Client: The target is a DUF3846 domain-containing protein from Desulfosporosinus.

Target sequence: MVKWITVLLVEPGKTPDIRQMPNNLKAFELTVGGYPEIVESIRPGCFIFYNGVQPLPQKSLSRADFEGTFIILRVDPPELVSLTQEDIDILSQAYQ

Starting binder: MRRLARLRILPDKRARIRIPKELSEEEARGAPRLIRFLRREHGRPVSIEKVGEDDDYWVFEVRAREIEDALLVHALFALTTQ

Structure prediction before any mutation:
Amino acid sequence: MVKWITVLLVEPGKTPDIRQMPNNLKAFELTVGGYPEIVESIRPGCFIFYNGVQPLPQKSLSRADFEGTFIILRVDPPELVSLTQEDIDILSQAYQ
Amino acid sequence: MRRLARLRILPDKRARIRIPKELSEEEARGAPRLIRFLRREHGRPVSIEKVGEDDDYWVFEVRAREIEDALLVHALFALTTQ
Repeated sequence: MVKWITVLLVEPGKTPDIRQMPNNLKAFELTVGGYPEIVESIRPGCFIFYNGVQPLPQKSLSRADFEGTFIILRVDPPELVSLTQEDIDILSQAYQ
Repeated sequence: MRRLARLRILPDKRARIRIPKELSEEEARGAPRLIRFLRREHGRPVSIEKVGEDDDYWVFEVRAREIEDALLVHALFALTTQ
């Protein structure tokens, strides 16, 4: 069975959206639009998946460091897991 | 501020990790214990091989049975190099 996890979806021109998504790479690829790349977010344990066709971001401190849609999720090795409420509060503020 | 490690998904269950040269090549291979952890504790074999470098980055390729395991190698590396 596919697990669903809570992520933060950041789309151009919209406030960050709390979203339930299937926990699989295909769902993430379809959401960000192509060649997924991953970097650390400002919050330890939380990572940003974004469309890697954009110029390589030098930072990941705010929405302005990225072009297009990206998602933020938590990694608890060896699993991709839901953001906690604290994660959501911090990340929504940082990436608004 | 240190530069970001980053991972790109490739076809055929591969991924390419760029690790900033602020780390030595030995440090950049990640902790071998993390790769053994994935293989031993969770049945998730992965391999990592240096495939290049430029002025700013060491470049490695990760191969895995499932591409999600390559994402986890990157995440484990980032979490352990704090």

Consultant: Every structure and outcome here is a model's prediction, not an experimental finding.

Client: The first round is Gly52→Ala, in the binder's third strand. What happens?

Consultant: Predicted affinity is about the same. Neither residue makes lasting contact with the target, and the starting design remains the baseline.

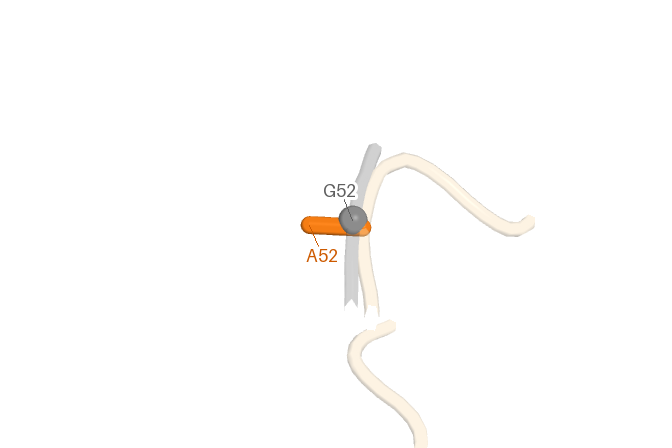
Gly52→Ala, with no target residue near enough to draw; close-ups show old side chains in gray, new ones in orange and target residues in blue. Only one of the repeated predictions is pictured each time, with dashes for its possible hydrogen bonds; only those that persist from model to model count as bonds in the text.

Client: And Leu7→Tyr, in the first strand?

Consultant: Predicted affinity falls sharply. Leu7 pairs its backbone with target Ile38 and rests against that residue, whereas the variant cannot be placed reliably. The ring may be too bulky to fit.

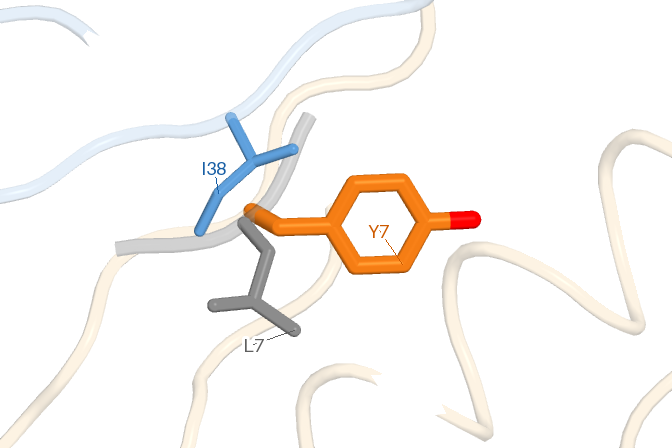
Leu7→Tyr beside target Ile38.

Client: What about Ile9→Trp, along the same strand?

Consultant: It comes out behind in the prediction. Ile9 shares a backbone hydrogen bond with target Pro36 and touches Pro36 and Ile38. Tryptophan reaches target Leu25 but loses that bond and the Ile38 contact, suggesting that its size disturbs the strand pairing.

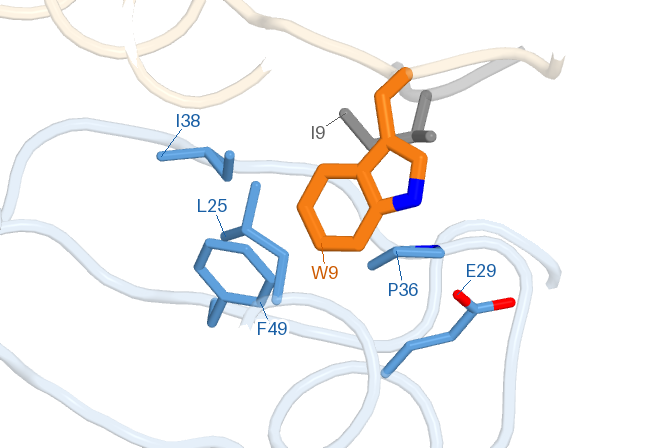
Ile9→Trp among target Leu25, Pro36, Ile38 and Phe49.

Client: How does Leu76→Glu fare, in the second helix?

Consultant: Predicted binding is essentially unchanged, so it is not kept. Leucine lies against target Pro77, which glutamate only grazes. Binder Leu79 also loses Pro77, but Leu34 and Phe37 pick up target Pro77 and Pro78, perhaps compensating.

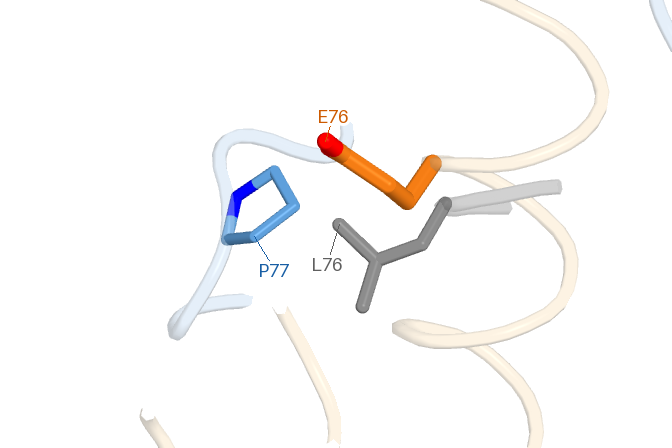
Leu76→Glu next to target Pro77.

Client: And Leu76→Phe?

Consultant: That is computed to be unfavorable. The contact with target Pro77 disappears, and binder Glu68 and Leu72 lose target Leu25 and Glu79. The rigid ring may shift the helix.

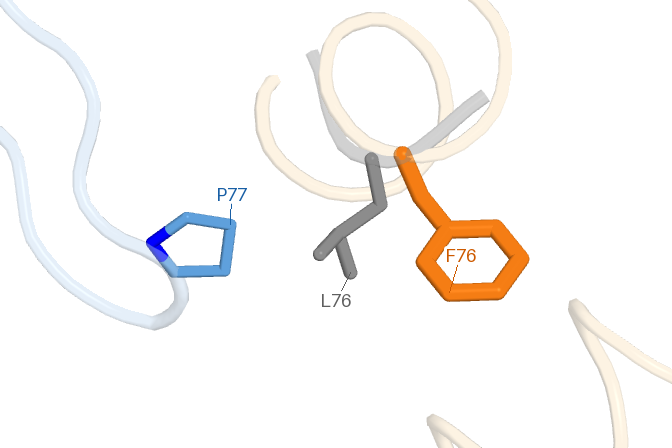
Leu76→Phe next to target Pro77.

Client: What does Ala5→Pro do in the opening loop?

Consultant: It is predicted to weaken binding. Alanine only brushes target Ile38 and Val39, yet with proline no dependable binding arrangement emerges. Proline restricts the backbone and lacks an amide hydrogen, and either could matter just before the strand.

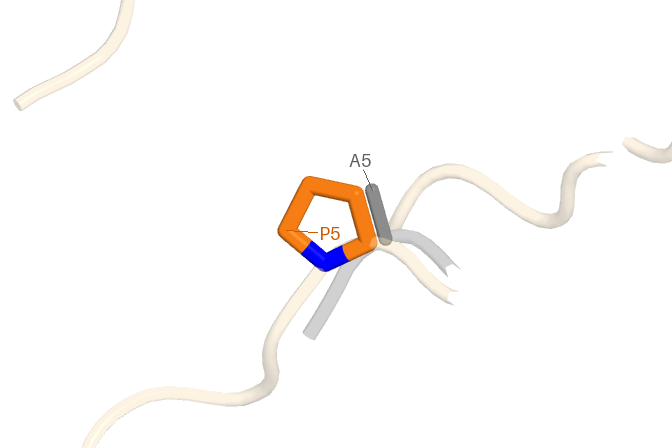
Ala5→Pro, with no target residue within drawing range.

Client: Next is Arg2→Asn + Ala5→Val + Gln82→Lys, near the chain's ends.

Consultant: The prediction comes out about level, and the baseline stays. Position 2 gives up its salt bridge to target Glu40, Val5 remains marginal, and position 82 loses a faint Glu40 contact. Binder Leu4 gains target Leu61, so effects may cancel.

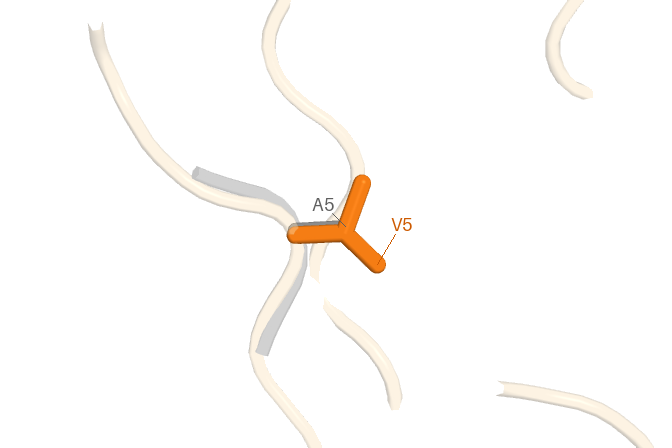
Ala5→Val, with no target residue close enough to show.

Client: What of Arg8→Gln + Leu38→Gln + Leu79→His, spanning the first strand and both helices?

Consultant: Predicted affinity is much lower, and the binder's placement becomes uncertain. Arg8 had a salt bridge to target Glu37, and Leu79 touched target Pro77. Binder Leu38 had no regular target contact but might support the fold. No single substitution can be blamed.

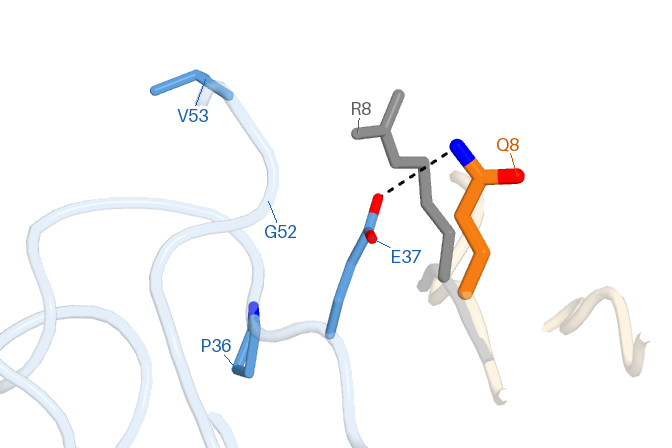
Arg8→Gln near target Pro36, Glu37, Gly52 and Val53.

Client: And Arg8→Leu alone?

Consultant: Predicted affinity holds steady, so arginine stays. Leucine loses the salt bridge and a hydrogen bond to target Gly52's backbone but still lies against Glu37, while binder Pro11 gains target Tyr35. The charge here appears dispensable.

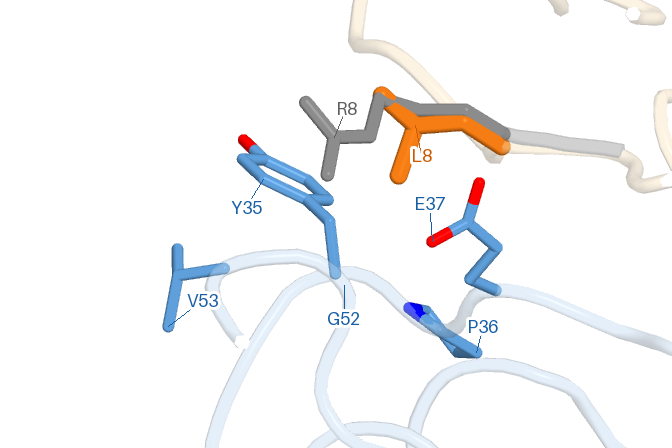
Arg8→Leu near target Tyr35, Glu37 and Gly52.

Client: How about His74→Phe, in the second helix?

Consultant: Predicted affinity rises greatly, making this the new baseline. Histidine touches target Ile38, while phenylalanine reaches both Ile38 and Phe47. A nonpolar ring plausibly suits this greasy patch because it buries no nitrogens needing hydrogen-bond partners. Binder Arg3 also meets target Gln58, and Leu4 pairs with that residue's backbone.

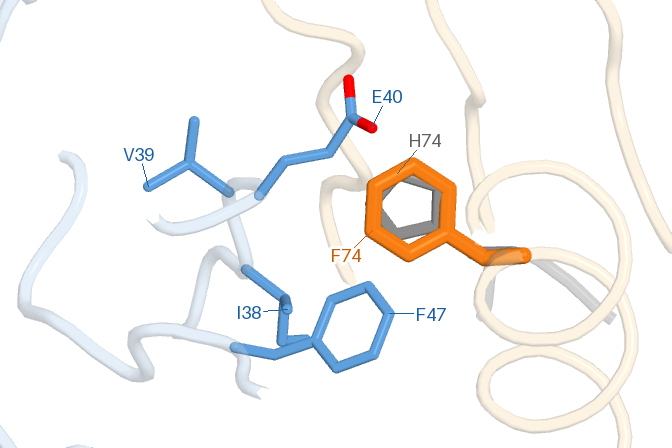
His74→Phe with target Ile38, Val39, Glu40 and Phe47.

Client: On that baseline, what does Arg65→Asp do?

Consultant: It makes little difference to predicted binding and is dropped. This loop position does not engage the target with either charge.

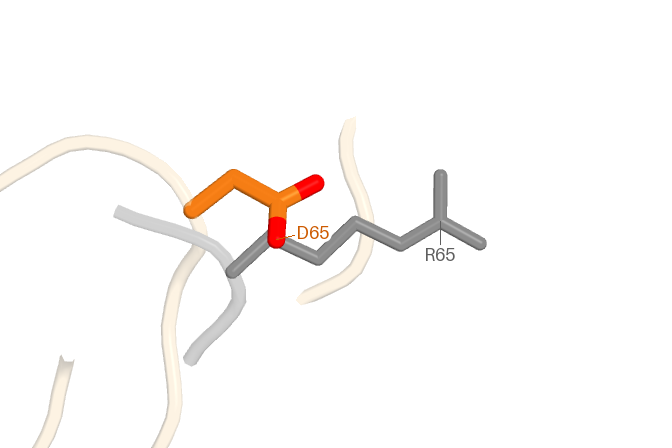
Arg65→Asp, with no target residue near enough to draw.

Client: And Leu7→Trp + Glu68→Tyr + Leu72→Trp?

Consultant: The set is computed to be strongly unfavorable. Trp7 keeps the pairing with target Ile38, Tyr68 trades target Leu25 for Asn23 and Leu80, and Trp72 stays on target Pro77 and Pro78. However, binder Arg3 and Leu4 lose their hold on target Gln58. The combined bulk may displace the opening loop.

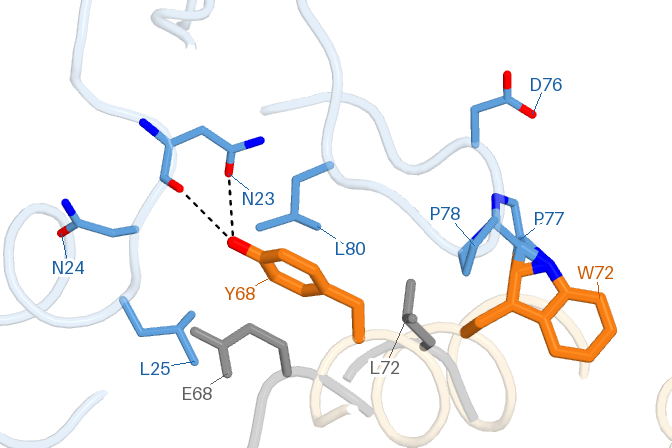
Glu68→Tyr + Leu72→Trp among target Asn23, Leu25, Pro77, Pro78 and Leu80.

Client: The next round is Ser47→Arg + Leu79→Ala + Thr81→Ile, in the third strand and second helix.

Consultant: It comes out ahead in the prediction, and all three join the baseline. Positions 47 and 81 stay off the target, Ala79 gives up target Pro77, and binder Arg3 gains a hydrogen bond to target Gln58. These contacts do not clearly explain the gain or single out a substitution.

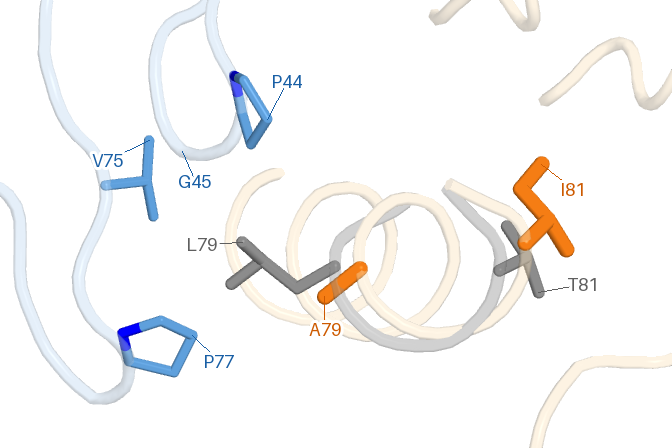
Leu79→Ala + Thr81→Ile near target Pro44, Gly45, Val75 and Pro77.

Client: What does Ala5→Pro do in this background?

Consultant: Predicted affinity falls again. Ala5 now hydrogen-bonds through its backbone to target Glu40, and proline loses that bond, consistent with its missing amide hydrogen. Binder Arg2 and Arg3 also let go of target Glu40 and Gln58.

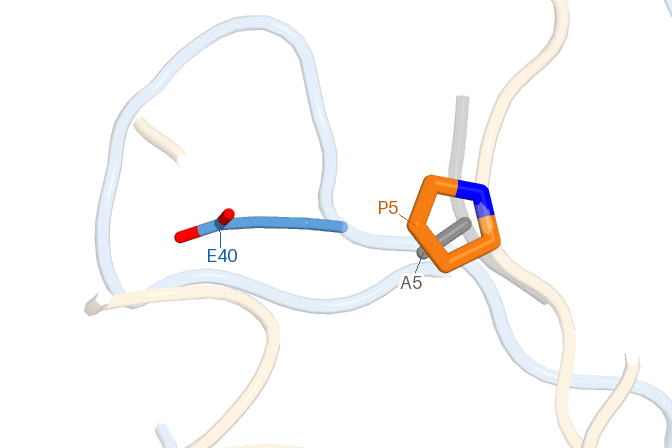
Ala5→Pro beside target Glu40.

Client: And Arg6→Ala + Arg44→Pro + Glu68→Tyr?

Consultant: Together they are predicted to weaken binding substantially. Arg6 in the first strand and Arg44 in a loop hydrogen-bond to the target backbone at Pro57 and Pro78, and both bonds vanish. Tyr68 again leaves target Leu25 for Asn23, and the opening loop loses target Gln58. Each substitution's share is unresolved.

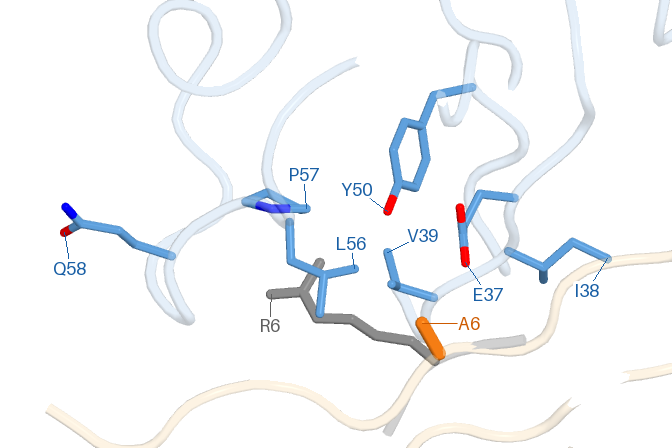
Arg6→Ala among target Val39, Tyr50, Leu56 and Pro57.

Client: What about Ala64→Val, in the fourth strand?

Consultant: It is computed to be favorable and enters the baseline. Neither residue holds onto the target, but binder Arg6 gains a hydrogen bond to target Tyr50, and binder Ile9 and Leu38 reach target Leu25 and Pro78. The larger side chain may adjust the binder's internal packing.

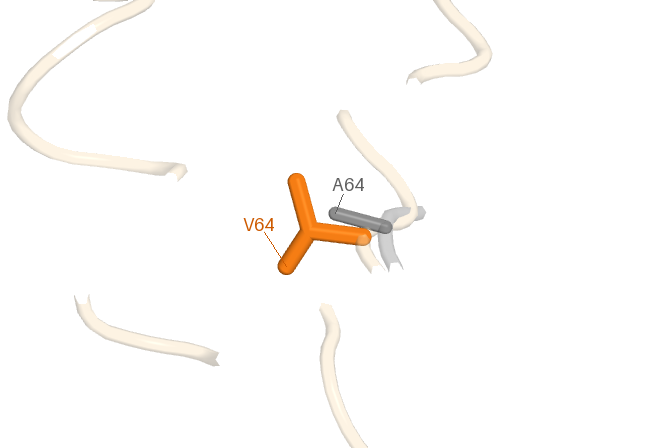
Ala64→Val, with no target residue within drawing range.

Client: And Phe77→Trp, in the second helix?

Consultant: Predicted affinity hardly moves, so phenylalanine remains. Neither ring engages the target, and contacts gained and lost elsewhere may balance.

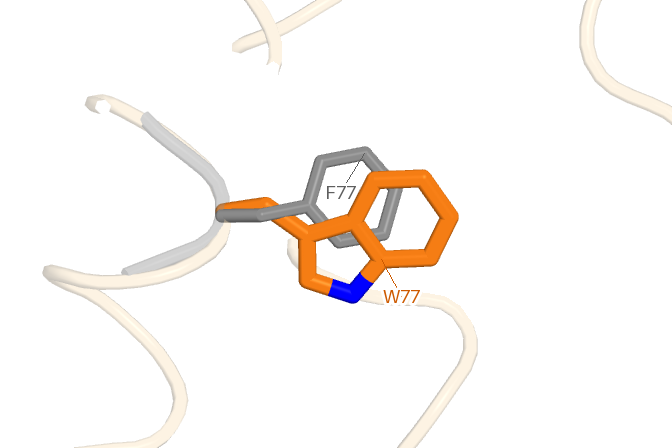
Phe77→Trp, with no target residue close enough to show.

Client: How does Leu4→Thr + Leu7→Pro + Arg8→Glu fare?

Consultant: It comes out far behind in the prediction, with no trustworthy placement on the target. Leu4 had nestled against target Val39, Lys59 and Leu61. Threonine offers less nonpolar surface, proline could break the pairing with target Ile38, and glutamate could repel target Glu37, but these effects cannot be separated.

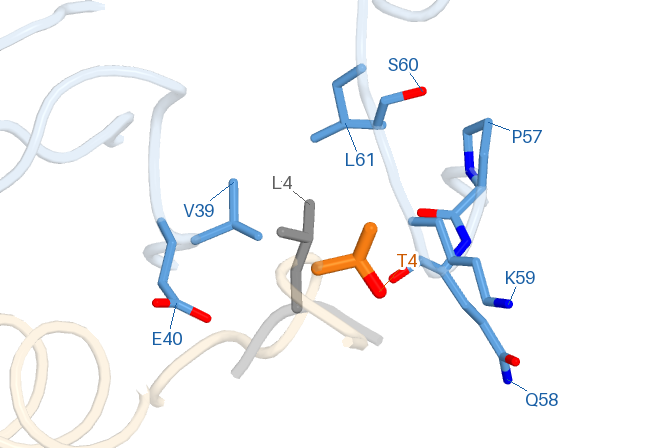
Leu4→Thr, overlaid on the earlier design's pose, near target Val39, Gln58, Lys59 and Leu61.

Client: And Glu22→Asp + Phe74→Tyr + Ala78→Lys?

Consultant: Predicted affinity is far lower. Loop position 22 loses a faint contact with target Lys59. Tyr74 keeps the ring's contacts and hydrogen-bonds to target Glu40's backbone, while Lys78 stays on target Phe47 and adds a Glu40 salt bridge. Burying polar groups may cost more than these bonds repay, though binder Met1 and Arg3 also lose bonds to target Lys59 and Gln58.

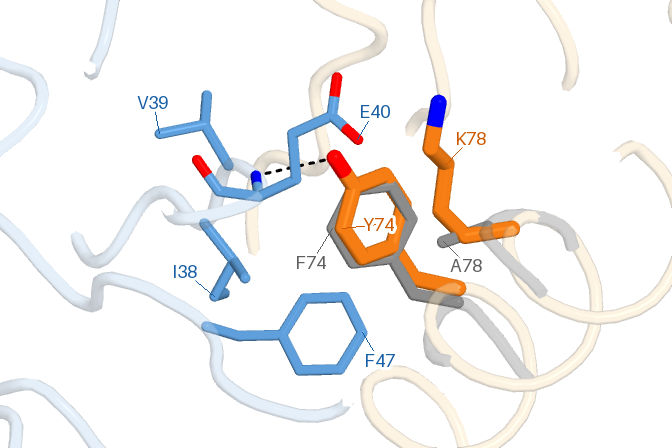
Phe74→Tyr + Ala78→Lys with target Ile38, Val39, Glu40 and Phe47.

Client: Which design is best overall?

Consultant: The one carrying Ser47→Arg + Ala64→Val + His74→Phe + Leu79→Ala + Thr81→Ile. Its predicted affinity is far higher than the starting design's, and its interface is modelled with confidence.

Final binder: MRRLARLRILPDKRARIRIPKELSEEEARGAPRLIRFLRREHGRPVRIEKVGEDDDYWVFEVRVREIEDALLVFALFAATIQ

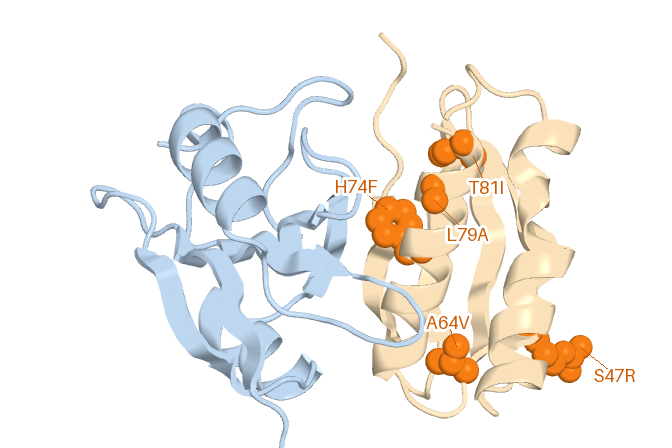
The final complex, with the target in pale blue, the binder in pale orange and side chains that differ from the start as orange spheres.

Client: So what does this target want from a binder?

Consultant: The predictions favor a strand paired with target Pro36 and Ile38, carrying medium aliphatic side chains at binder positions 7 and 9. Ahead of it, binder Leu4 supplies nonpolar packing, Ala5 a backbone free to hydrogen-bond with target Glu40, and Arg3 and Arg6 hydrogen bonds to target Gln58, Pro57 and Tyr50.

On the second helix, they favor phenylalanine at 74 against target Ile38 and Phe47, with binder Leu71, Leu72, Ala75 and Ala78 completing a nonpolar face. Valine at 64 appears to help indirectly, while position 8 tolerates leucine and 76 tolerates glutamate.

They disfavor proline at 5, large aromatics at 7 or 9, and phenylalanine at 76. Tyrosine at 68 and polar groups at 74 and 78 are also suspect, despite their added bonds, though that evidence comes only from combined substitutions.